# Side-chain replacements in an antibody Fv against HspR

The target is HspR, a MerR family transcriptional regulator and heat shock protein from Armatimonadota, possibly a single domain of it.

Target sequence: MPHNENEPVYVISVAARLAGLPCWVLRVLDQEGIVVPRRTDSNRRLYSDSDIVTLARVRHLTEERGVNIAGVKVILELEQERVVEQERTESNQQNDLPIPRQD

Starting Fv, numbered sequentially along each chain: VH: EVQLQQSGPELVKPGASVKISCKASGYTSTSPWMNWMKQSPEKSLEWIGEIDGGFVRPTDNQKFKAKATLTVDKSSSTAYMQLKSLTSEDSAVYYCARGDIEYWGQGTSVTVSS VL: DIVLTQSPASLAVSLGQRATISCRASESLNEEDGELFQWYQQKPGQPPKVLIYAVSKLESGVPARFSGSGSGTDFSLNIHPVEEDDIAMYFCQQYDEYSVTFGGGTKLEIK

Co-folded model of the target and the binder:
């Protein structure tokens, strides 16, 4: 298949251009555990298409909504938890055991 | 597409201040992320600093800390650099640049005459 | 701060020949920062514009006769074949989390 959104393909300079963020911001986001890219054998950061989407989300939260970096981390963690709960709910439909979908 | 329009040339006396503007248009980001550079006649380009509203940069160029003040008016997509206590060594062309220093303004000539 | 030393300061090349411009960093750029190494072209009366980013990647619209290479402390810009449109100043630049620095520039002329 031609598409793999999780394949790490973009070096930091390219990822920064695609996401509309400064490169040093991408480094801060990695250091803070917010967007953690894969590393090459030479220790260079490689970002996936999925990482670019997350980086664009970070740009929106910080630049347009005024969310600080701690808030961005919490928001992204909560969004990931919702995705996991939706996938668990879909796979558990046979057991008729509802999983709470709380905010 | 991205265009950065800087204010016009300045001829000033030693000890004065100038404020250079850089108005951005044609880009897809609302962030007023902007870098500033100095190019003196016989010298290479020097980075002055970067202004961004969302994150704290670990350091700026200490050489220009007392010389330059960077500000942004987000509502007009205009960045400003104020240079103070001007001397003949400050005579240069000053550039704004956006992105990873990819899109450059046309330059603003500052001449400090005795 | 990392100092970038370009050589030569001035270079005269015949049309159709090869021009090579070197840029040496005072400290080895860490592997993360080597990808933020860029080359600029500046024609008289104009602002600089990016030719090469990420050491070796051509900016959109830049002719394939430009190429970049290097790592660590040693980087190069190569122009082959040199054309009349290439008369300009050329600068290298590095961007790390602490600073942005430029090389001193190289003036390319046609013999």
């Amino acid at each position: 298949m031609p598409h793999n959104e999780n394949e790490p393909v973009y070096v930091i300079s390219v990822a920064a251009r695609l996401a509309g963020l400064p490169c040093w911001v991408l480094r801060v986001l990695d250091q803070e555990g917010i967007v953690v890219p894969r590393r090459t054998d030479s220790n260079r950061r490689l970002y996936s298409d999925s990482d670019i989407v997350t980086l664009a989300r970070v740009r929106h939260l910080t630049e347009e909504r005024g969310v600080n970096i701690a808030g961005v981390k919490v928001i992204l963690e909560l969004e990931q938890e919702r995705v996991v709960e939706q996938e668990r709910t879909e796979s558990n439909q046979q057991n008729d055991l509802p999983i709470p979908r709380q905010d | 597409e991205v265009q950065l329009q800087q204010s016009g040339p300045e001829l000033v006396k030693p000890g004065a201040s100038v404020k250079i503007s850089c108005k951005a248009s044609g880009y897809t980001s609302t962030s007023p992320w902007m870098n500033w550079m100095k190019q003196s006649p016989e010298k290479s380009l020097e980075w002055i600093g970067e202004i961004d509203g969302g994150f704290v940069r670990p350091t700026d160029n200490q050489k220009f800390k007392a010389k330059a003040t960077l500000t942004v008016d987000k509502s007009s997509s205009t960045a400003y650099m104020q240079l103070k206590s001007l001397t003949s060594e400050d005579s240069a062309v000053y550039y704004c640049a956006r992105g990873d220093i990819e899109y450059w303004g046309q330059g603003t000539s500052v001449t400090v005459s005795s | 701060d990392i100092v970038l030393t370009q050589s030569p300061a001035s270079l005269a090349v015949s049309l159709g020949q090869r021009a090579t411009i070197s840029c040496r960093a005072s400290e080895s750029l860490n592997e993360e920062d080597g990808e933020l190494f860029q080359w600029y072209q500046q024609k008289p009366g104009q602002p600089p514009k990016v030719l090469i980013y990420a050491v070796s990647k051509l900016e959109s619209g830049v002719p394939a006769r430009f190429s970049g290479s290097g790592s660590g402390t040693d980087f190069s810009l190569n122009i082959h074949p040199v054309e009349e449109d290439d008369i300009a100043m050329y600068f290298c630049q590095q961007y790390d989390e602490y600073s942005v620095t430029f090389g001193g520039g190289t003036k390319l002329e046609i013999k």

Every structure and binding effect here comes from computation, and none has been measured.

## Round 1: VL Y53E/E59N

We begin with VL Y53E/E59N, which is predicted to be harmless. In the starting design, framework VL Y53 lies against target R17, and VL E59 in CDR-L2 forms a salt bridge with it. Neither new residue keeps a steady contact, so these interactions appear dispensable. The starting design remains the incumbent, our best so far.

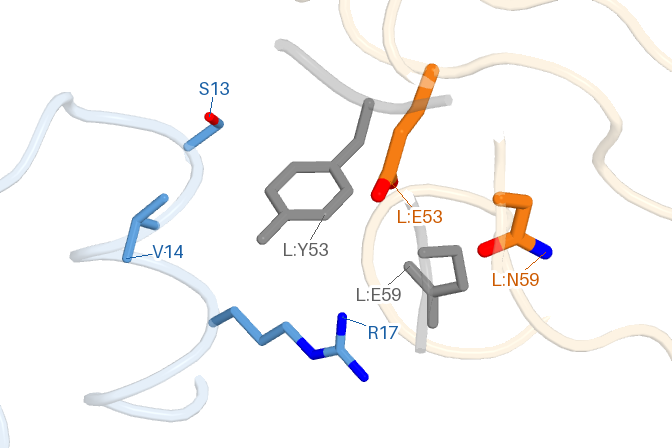
VL Y53E/E59N near target S13, V14 and R17, with old side chains in gray, new ones in orange and target residues in blue. Only one of the repeated predictions is pictured each time, with dashes for its possible hydrogen bonds; the text counts only contacts that most of the models share.

## Round 2: VH D52W

VH D52W ranks better and becomes the incumbent. The aspartate in CDR-H2 sits close to target E63, negative beside negative. Tryptophan removes that pairing, hydrogen-bonds to E63 and lays its rings against target L21, P22 and V25. Relieving repulsion while covering a nonpolar patch plausibly explains the gain. The pose also shifts: VH F55 leaves target W24 and V25, while VL E97 reaches target Q31.

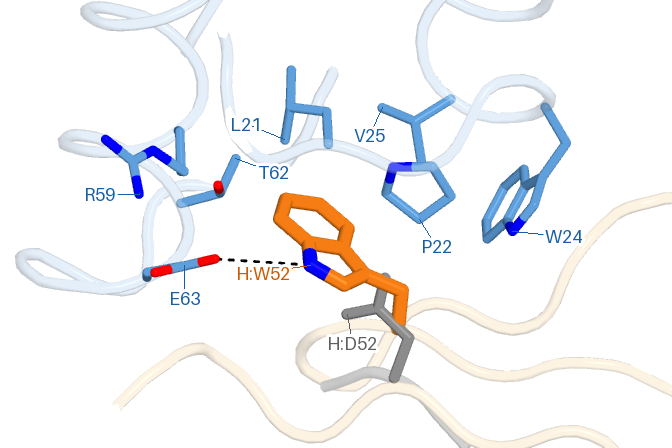
VH D52W with target L21, P22, W24, V25, R59, T62 and E63.

## Round 3: VH S31G and VL D96W

Together, VH S31G and VL D96W are predicted to be harmful. Glycine in CDR-H1 gives up the serine's contact with target E63. In CDR-L3, the backbone hydrogen bond from VL D96 to target R27 disappears, and the tryptophan merely grazes that arginine. VL E35 also loses its salt bridge to target R44. Either replacement could be responsible.

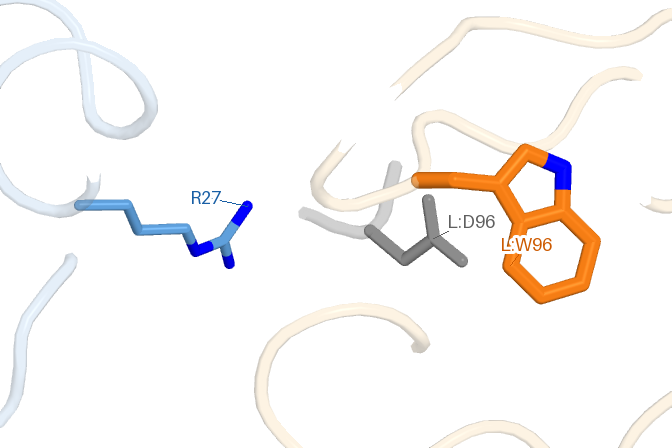
VL D96W beside target R27.

## Round 4: VL E32Y/E97Y

VL E32Y/E97Y comes out behind in the prediction. VL E32, in CDR-L1, forms salt bridges with target R27 and R45, and VL E97, in CDR-L3, also pairs with R45. VL Y32 rests on target V11 instead. VL Y97 preserves contact with target R27 and Q31 but has no charge to offer. Neighboring salt bridges to target R44 go too, suggesting that this arginine-rich surface favors acidic partners.

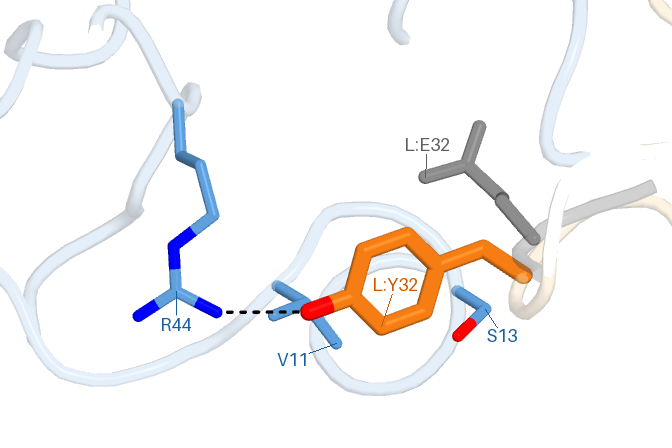
VL E32Y near target V11, S13 and R44, with the old binder laid onto the new pose.

## Round 5: VL E32W/E97F

With VL E32W/E97F, the Fv is predicted to bind more weakly than the incumbent. The tryptophan leans on target R44, and the phenylalanine hardly reaches target R27. Both glutamates' salt bridges are gone, as is the one from VL E31 to R44. Aromatic rings can stack on arginine, but here that seems a poor exchange for charge pairing.

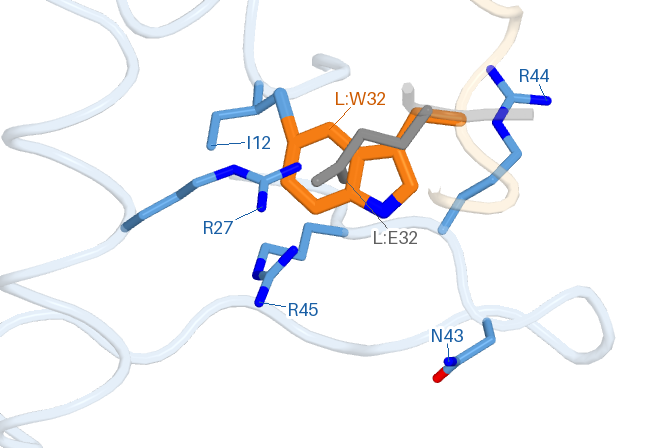
VL E32W among target I12, R27, N43, R44 and R45.

## Round 6: VH F55K and VL E35Q

The pairing of VH F55K with VL E35Q ranks worse. VH F55, in CDR-H2, sits against target T62, N68 and I69, whereas lysine only brushes target W24. In CDR-L1, glutamine drops the salt bridge to target R44, and the pose moves. A charge may be ill suited to the largely nonpolar surroundings of VH 55, though the two effects are not separated.

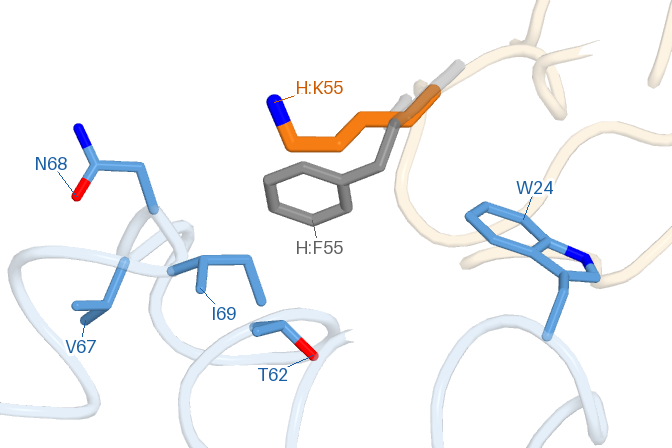
VH F55K with target W24, T62, V67, N68 and I69.

## Round 7: VH R57L

On its own, VH R57L is predicted to destabilize the complex. Arginine and leucine both contact target W24 from CDR-H2, so the contacts explain little. Arginine's flat, charged end may suit the indole ring better. Elsewhere, VH P58 leaves target V28 and VL E97 loses target Q31, although other contacts form.

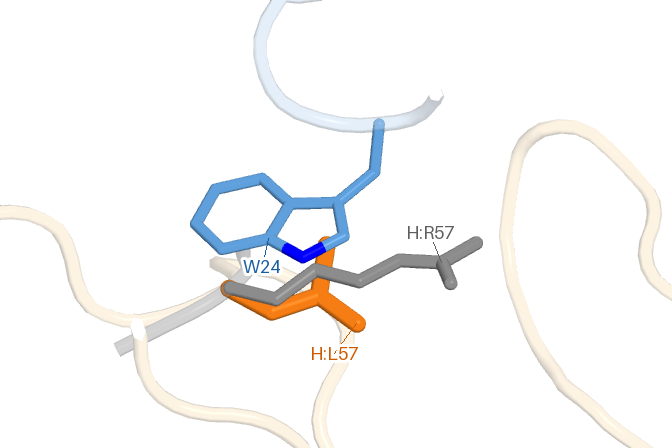
VH R57L beside target W24.

## Round 8: VH W52N

VH W52N is predicted to bind more weakly. Asparagine gives up the tryptophan's contacts with target L21, P22, V25 and E63, and only skims W24. The pose shifts, and VH F55 returns to target W24 and V25. Since asparagine is also uncharged, tryptophan's advantage probably goes beyond removing repulsion: its broad surface seems to matter.

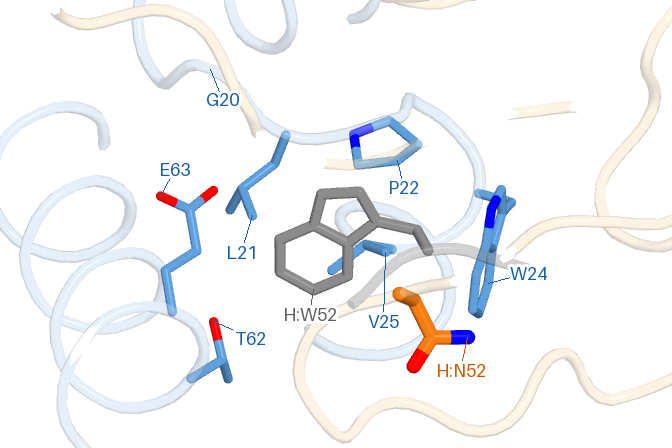
VH W52N with target G20, L21, P22, W24, V25, T62 and E63.

## Round 9: VL E31W/E97S

Next, VL E31W/E97S ranks worse. Tryptophan in CDR-L1 trades a salt bridge with target R44 for a glancing touch. Serine still meets target R27 but loses the glutamate's bonds to Q31 and R45. In the shifted pose, VL E32 also parts from target I12 and R27. Weaker charge pairing is again a likely cause, and the incumbent stays.

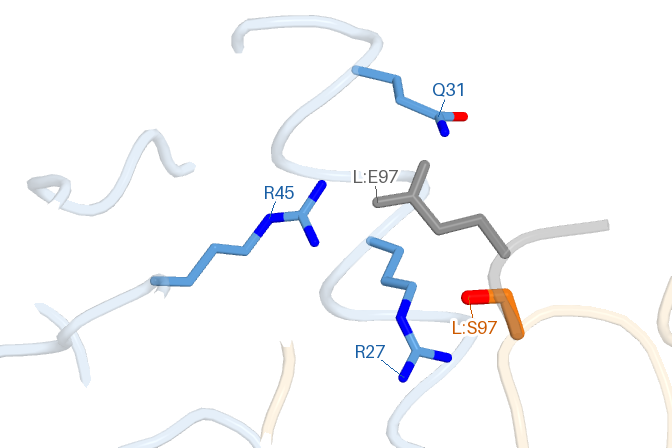
VL E97S near target R27, Q31 and R45.

## Round 10: VH F55M and VL E35L

VH F55M with VL E35L comes out ahead in the prediction, and both are carried forward. Methionine keeps the phenylalanine's contact with target I69 and exchanges T62 and N68 for W24 and V28. As the pose adjusts, VH W52 also reaches target W24. Leucine makes no steady contact and forfeits the salt bridge to target R44, which VL E32 now takes up. A flexible, nonpolar side chain fitting between the target's helices is an attractive explanation, but neither replacement is tested alone.

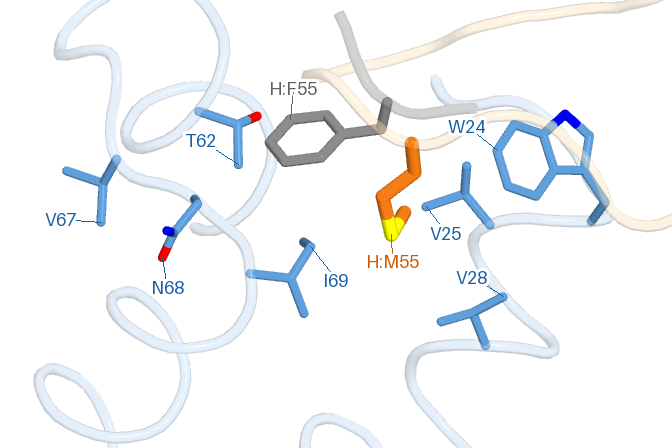
VH F55M with target W24, V25, V28, T62, V67, N68 and I69.

## Round 11: VL L36R

For VL L36R, the prediction is essentially unchanged. This CDR-L1 leucine only grazes target R17 in the incumbent. Arginine settles against target C23, while VL E32 loses its salt bridge to target R44. The position appears tolerant, and the leucine stays.

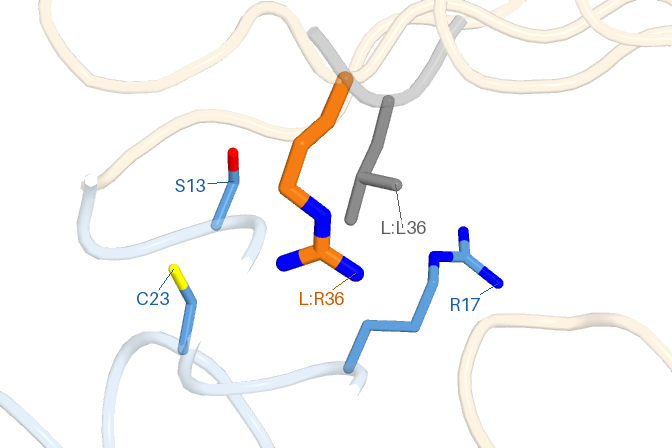
VL L36R near target S13, R17 and C23.

## Round 12: VH W52R/M55I

VH W52R/M55I ranks far worse. In the incumbent, these side chains together cover target L21, P22, W24, V25, V28, T62 and I69. The variant cannot be placed reliably on the target, so we have no new contacts to interpret. Putting a charge on this nonpolar patch is a plausible problem, and the branched isoleucine may contribute.

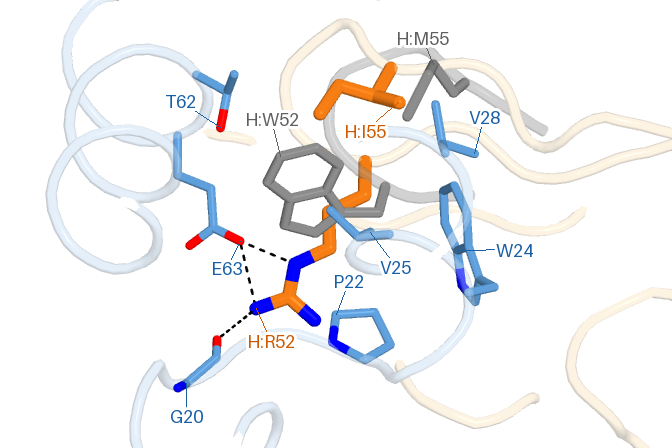
VH W52R/M55I with target G20, P22, W24, V25, V28, T62 and E63.

## Round 13: VH P58E and VL E97W

The combination of VH P58E and VL E97W is predicted to be harmful. The CDR-H2 proline rests on target W24, while its replacement finds no steady partner. Tryptophan at VL 97 contacts target W24 and R27 but sacrifices a salt bridge to R27. The added ring apparently fails to make up for the losses.

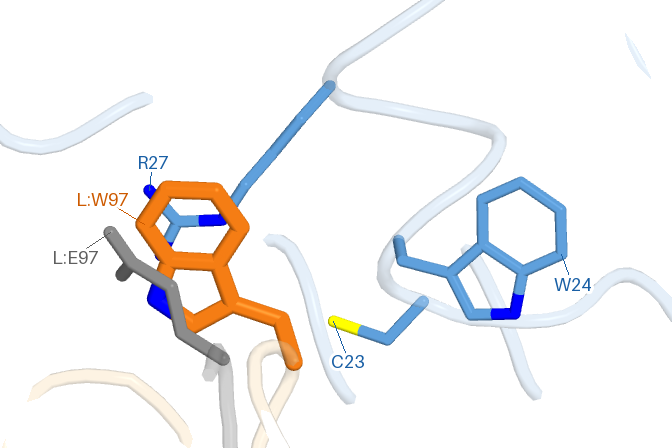
VL E97W near target C23, W24 and R27.

## Round 14: VH M55E/D100T

VH M55E/D100T falls behind the incumbent in the prediction. Glutamate keeps the methionine's contact with target I69 but lets go of W24 and V28. In CDR-H3, threonine loses only a marginal contact with target R17. That makes VH 55 the likelier cause, and it fits round 6, where the opposite charge also appears in a lower-ranked design.

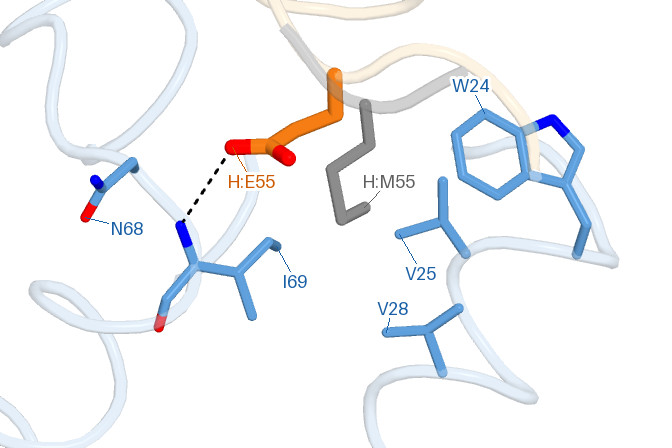
VH M55E with target W24, V25, V28, N68 and I69.

## Round 15: VH S29E and VL D33E

VH S29E with VL D33E is predicted to be harmless. The CDR-H1 glutamate brings a like charge near target E63, which the serine scarcely meets, but VH T30 gains contacts with target E64 and G66. In CDR-L1, the longer acid keeps the salt bridge to target R44 and adds R27, while losing contact with I12 and hydrogen bonds to S13. Gains and losses may cancel, and neither replacement is kept.

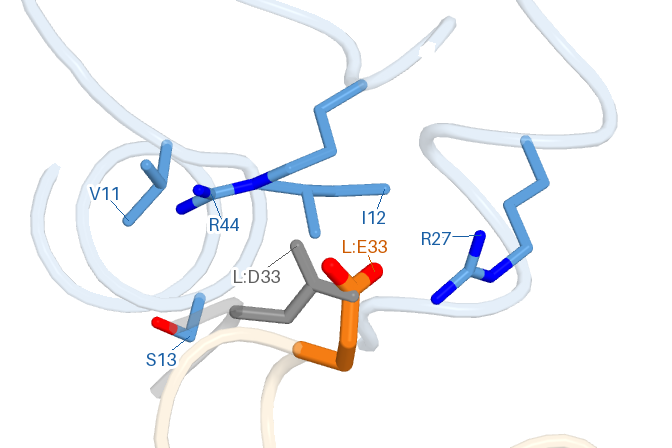
VL D33E among target V11, I12, S13, R27 and R44.

## Round 16: VH S29L and VL Y95T

VH S29L with VL Y95T is predicted to stabilize the complex, giving us a new incumbent. Leucine only brushes target E63 and E64, and threonine in CDR-L3 loses the tyrosine's faint contacts with target P22 and W24. Nearby, VH T30 hydrogen-bonds to the backbone of target E64 and lies against G66, and VL L36 meets target S13, although VL E97 loses its salt bridge to R27. The benefit may be indirect. However, the same T30 contacts appear in round 15 without a gain, so they are not a full explanation.

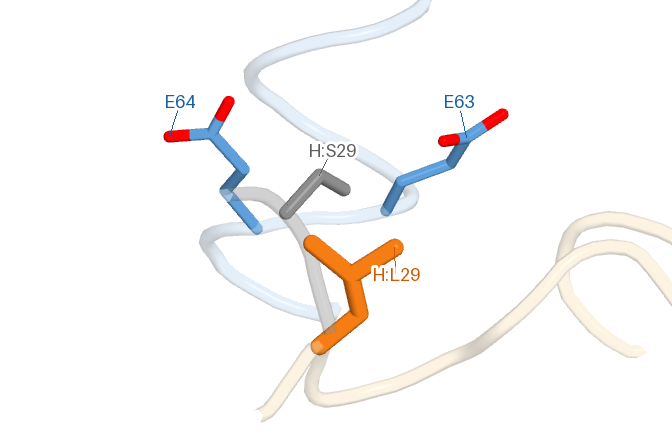
VH S29L near target E63 and E64, with the old binder laid onto the new pose.

## Round 17: VH S31D/G53I

VH S31D/G53I comes out far behind in the prediction. VH S31 shares a backbone hydrogen bond with target E63, which the aspartate only grazes. In CDR-H2, isoleucine presses against target T62, where glycine makes little contact. An acid near E63 and added bulk beside VH W52 could each disturb the fit, and we cannot tell which matters more.

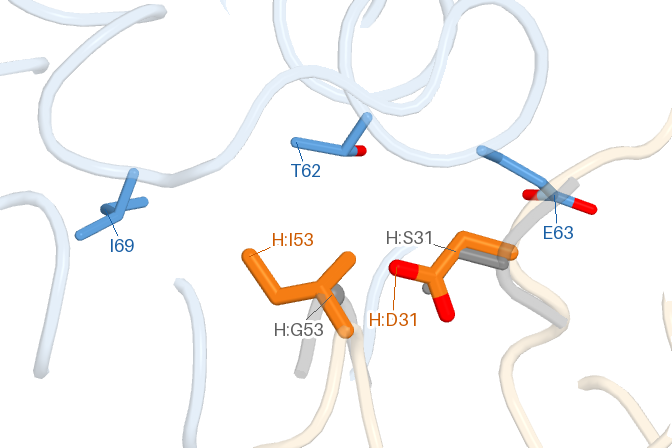
VH S31D/G53I with target T62, E63 and I69.

## VH S29L/D52W/F55M and VL E35L/Y95T

The round 16 incumbent is the best design overall. It ranks far better than the start, and its interface is predicted with confidence.

Final sequence: VH: EVQLQQSGPELVKPGASVKISCKASGYTLTSPWMNWMKQSPEKSLEWIGEIWGGMVRPTDNQKFKAKATLTVDKSSSTAYMQLKSLTSEDSAVYYCARGDIEYWGQGTSVTVSS VL: DIVLTQSPASLAVSLGQRATISCRASESLNEEDGLLFQWYQQKPGQPPKVLIYAVSKLESGVPARFSGSGSGTDFSLNIHPVEEDDIAMYFCQQTDEYSVTFGGGTKLEIK

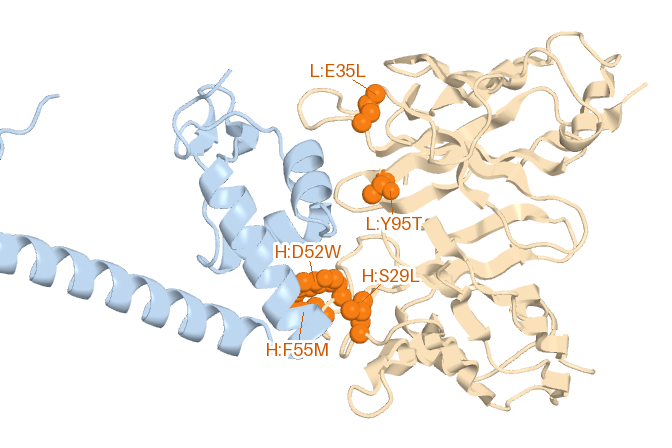
The final complex, with the target in pale blue, the binder in pale orange and side chains that differ from the start as orange spheres.

So what does this target want? Above all, the predictions favor nonpolar cover for target L21, P22, W24, V25, V28 and I69. That means tryptophan at VH 52, which also hydrogen-bonds to target E63, and a flexible hydrophobic residue such as methionine at VH 55. VH W33, E50, R57 and P58 surround them, with arginine preferred to leucine at VH 57.

At the edge of that patch, VH T30 and S31 hydrogen-bond to the backbone of target E63 and E64. The predictions favor keeping serine at VH 31 and glycine at VH 53.

Toward the target's arginines, they favor retaining acids at VL 31, 32, 33 and 97, although the evidence comes from paired replacements and the salt bridges vary with the pose. VL 36, 53 and 59 look more forgiving.

The changes to avoid, by these predictions, are a small or charged residue at VH 52, a charge at VH 55, and aromatic rings in place of the glutamates at VL 31, 32 and 97.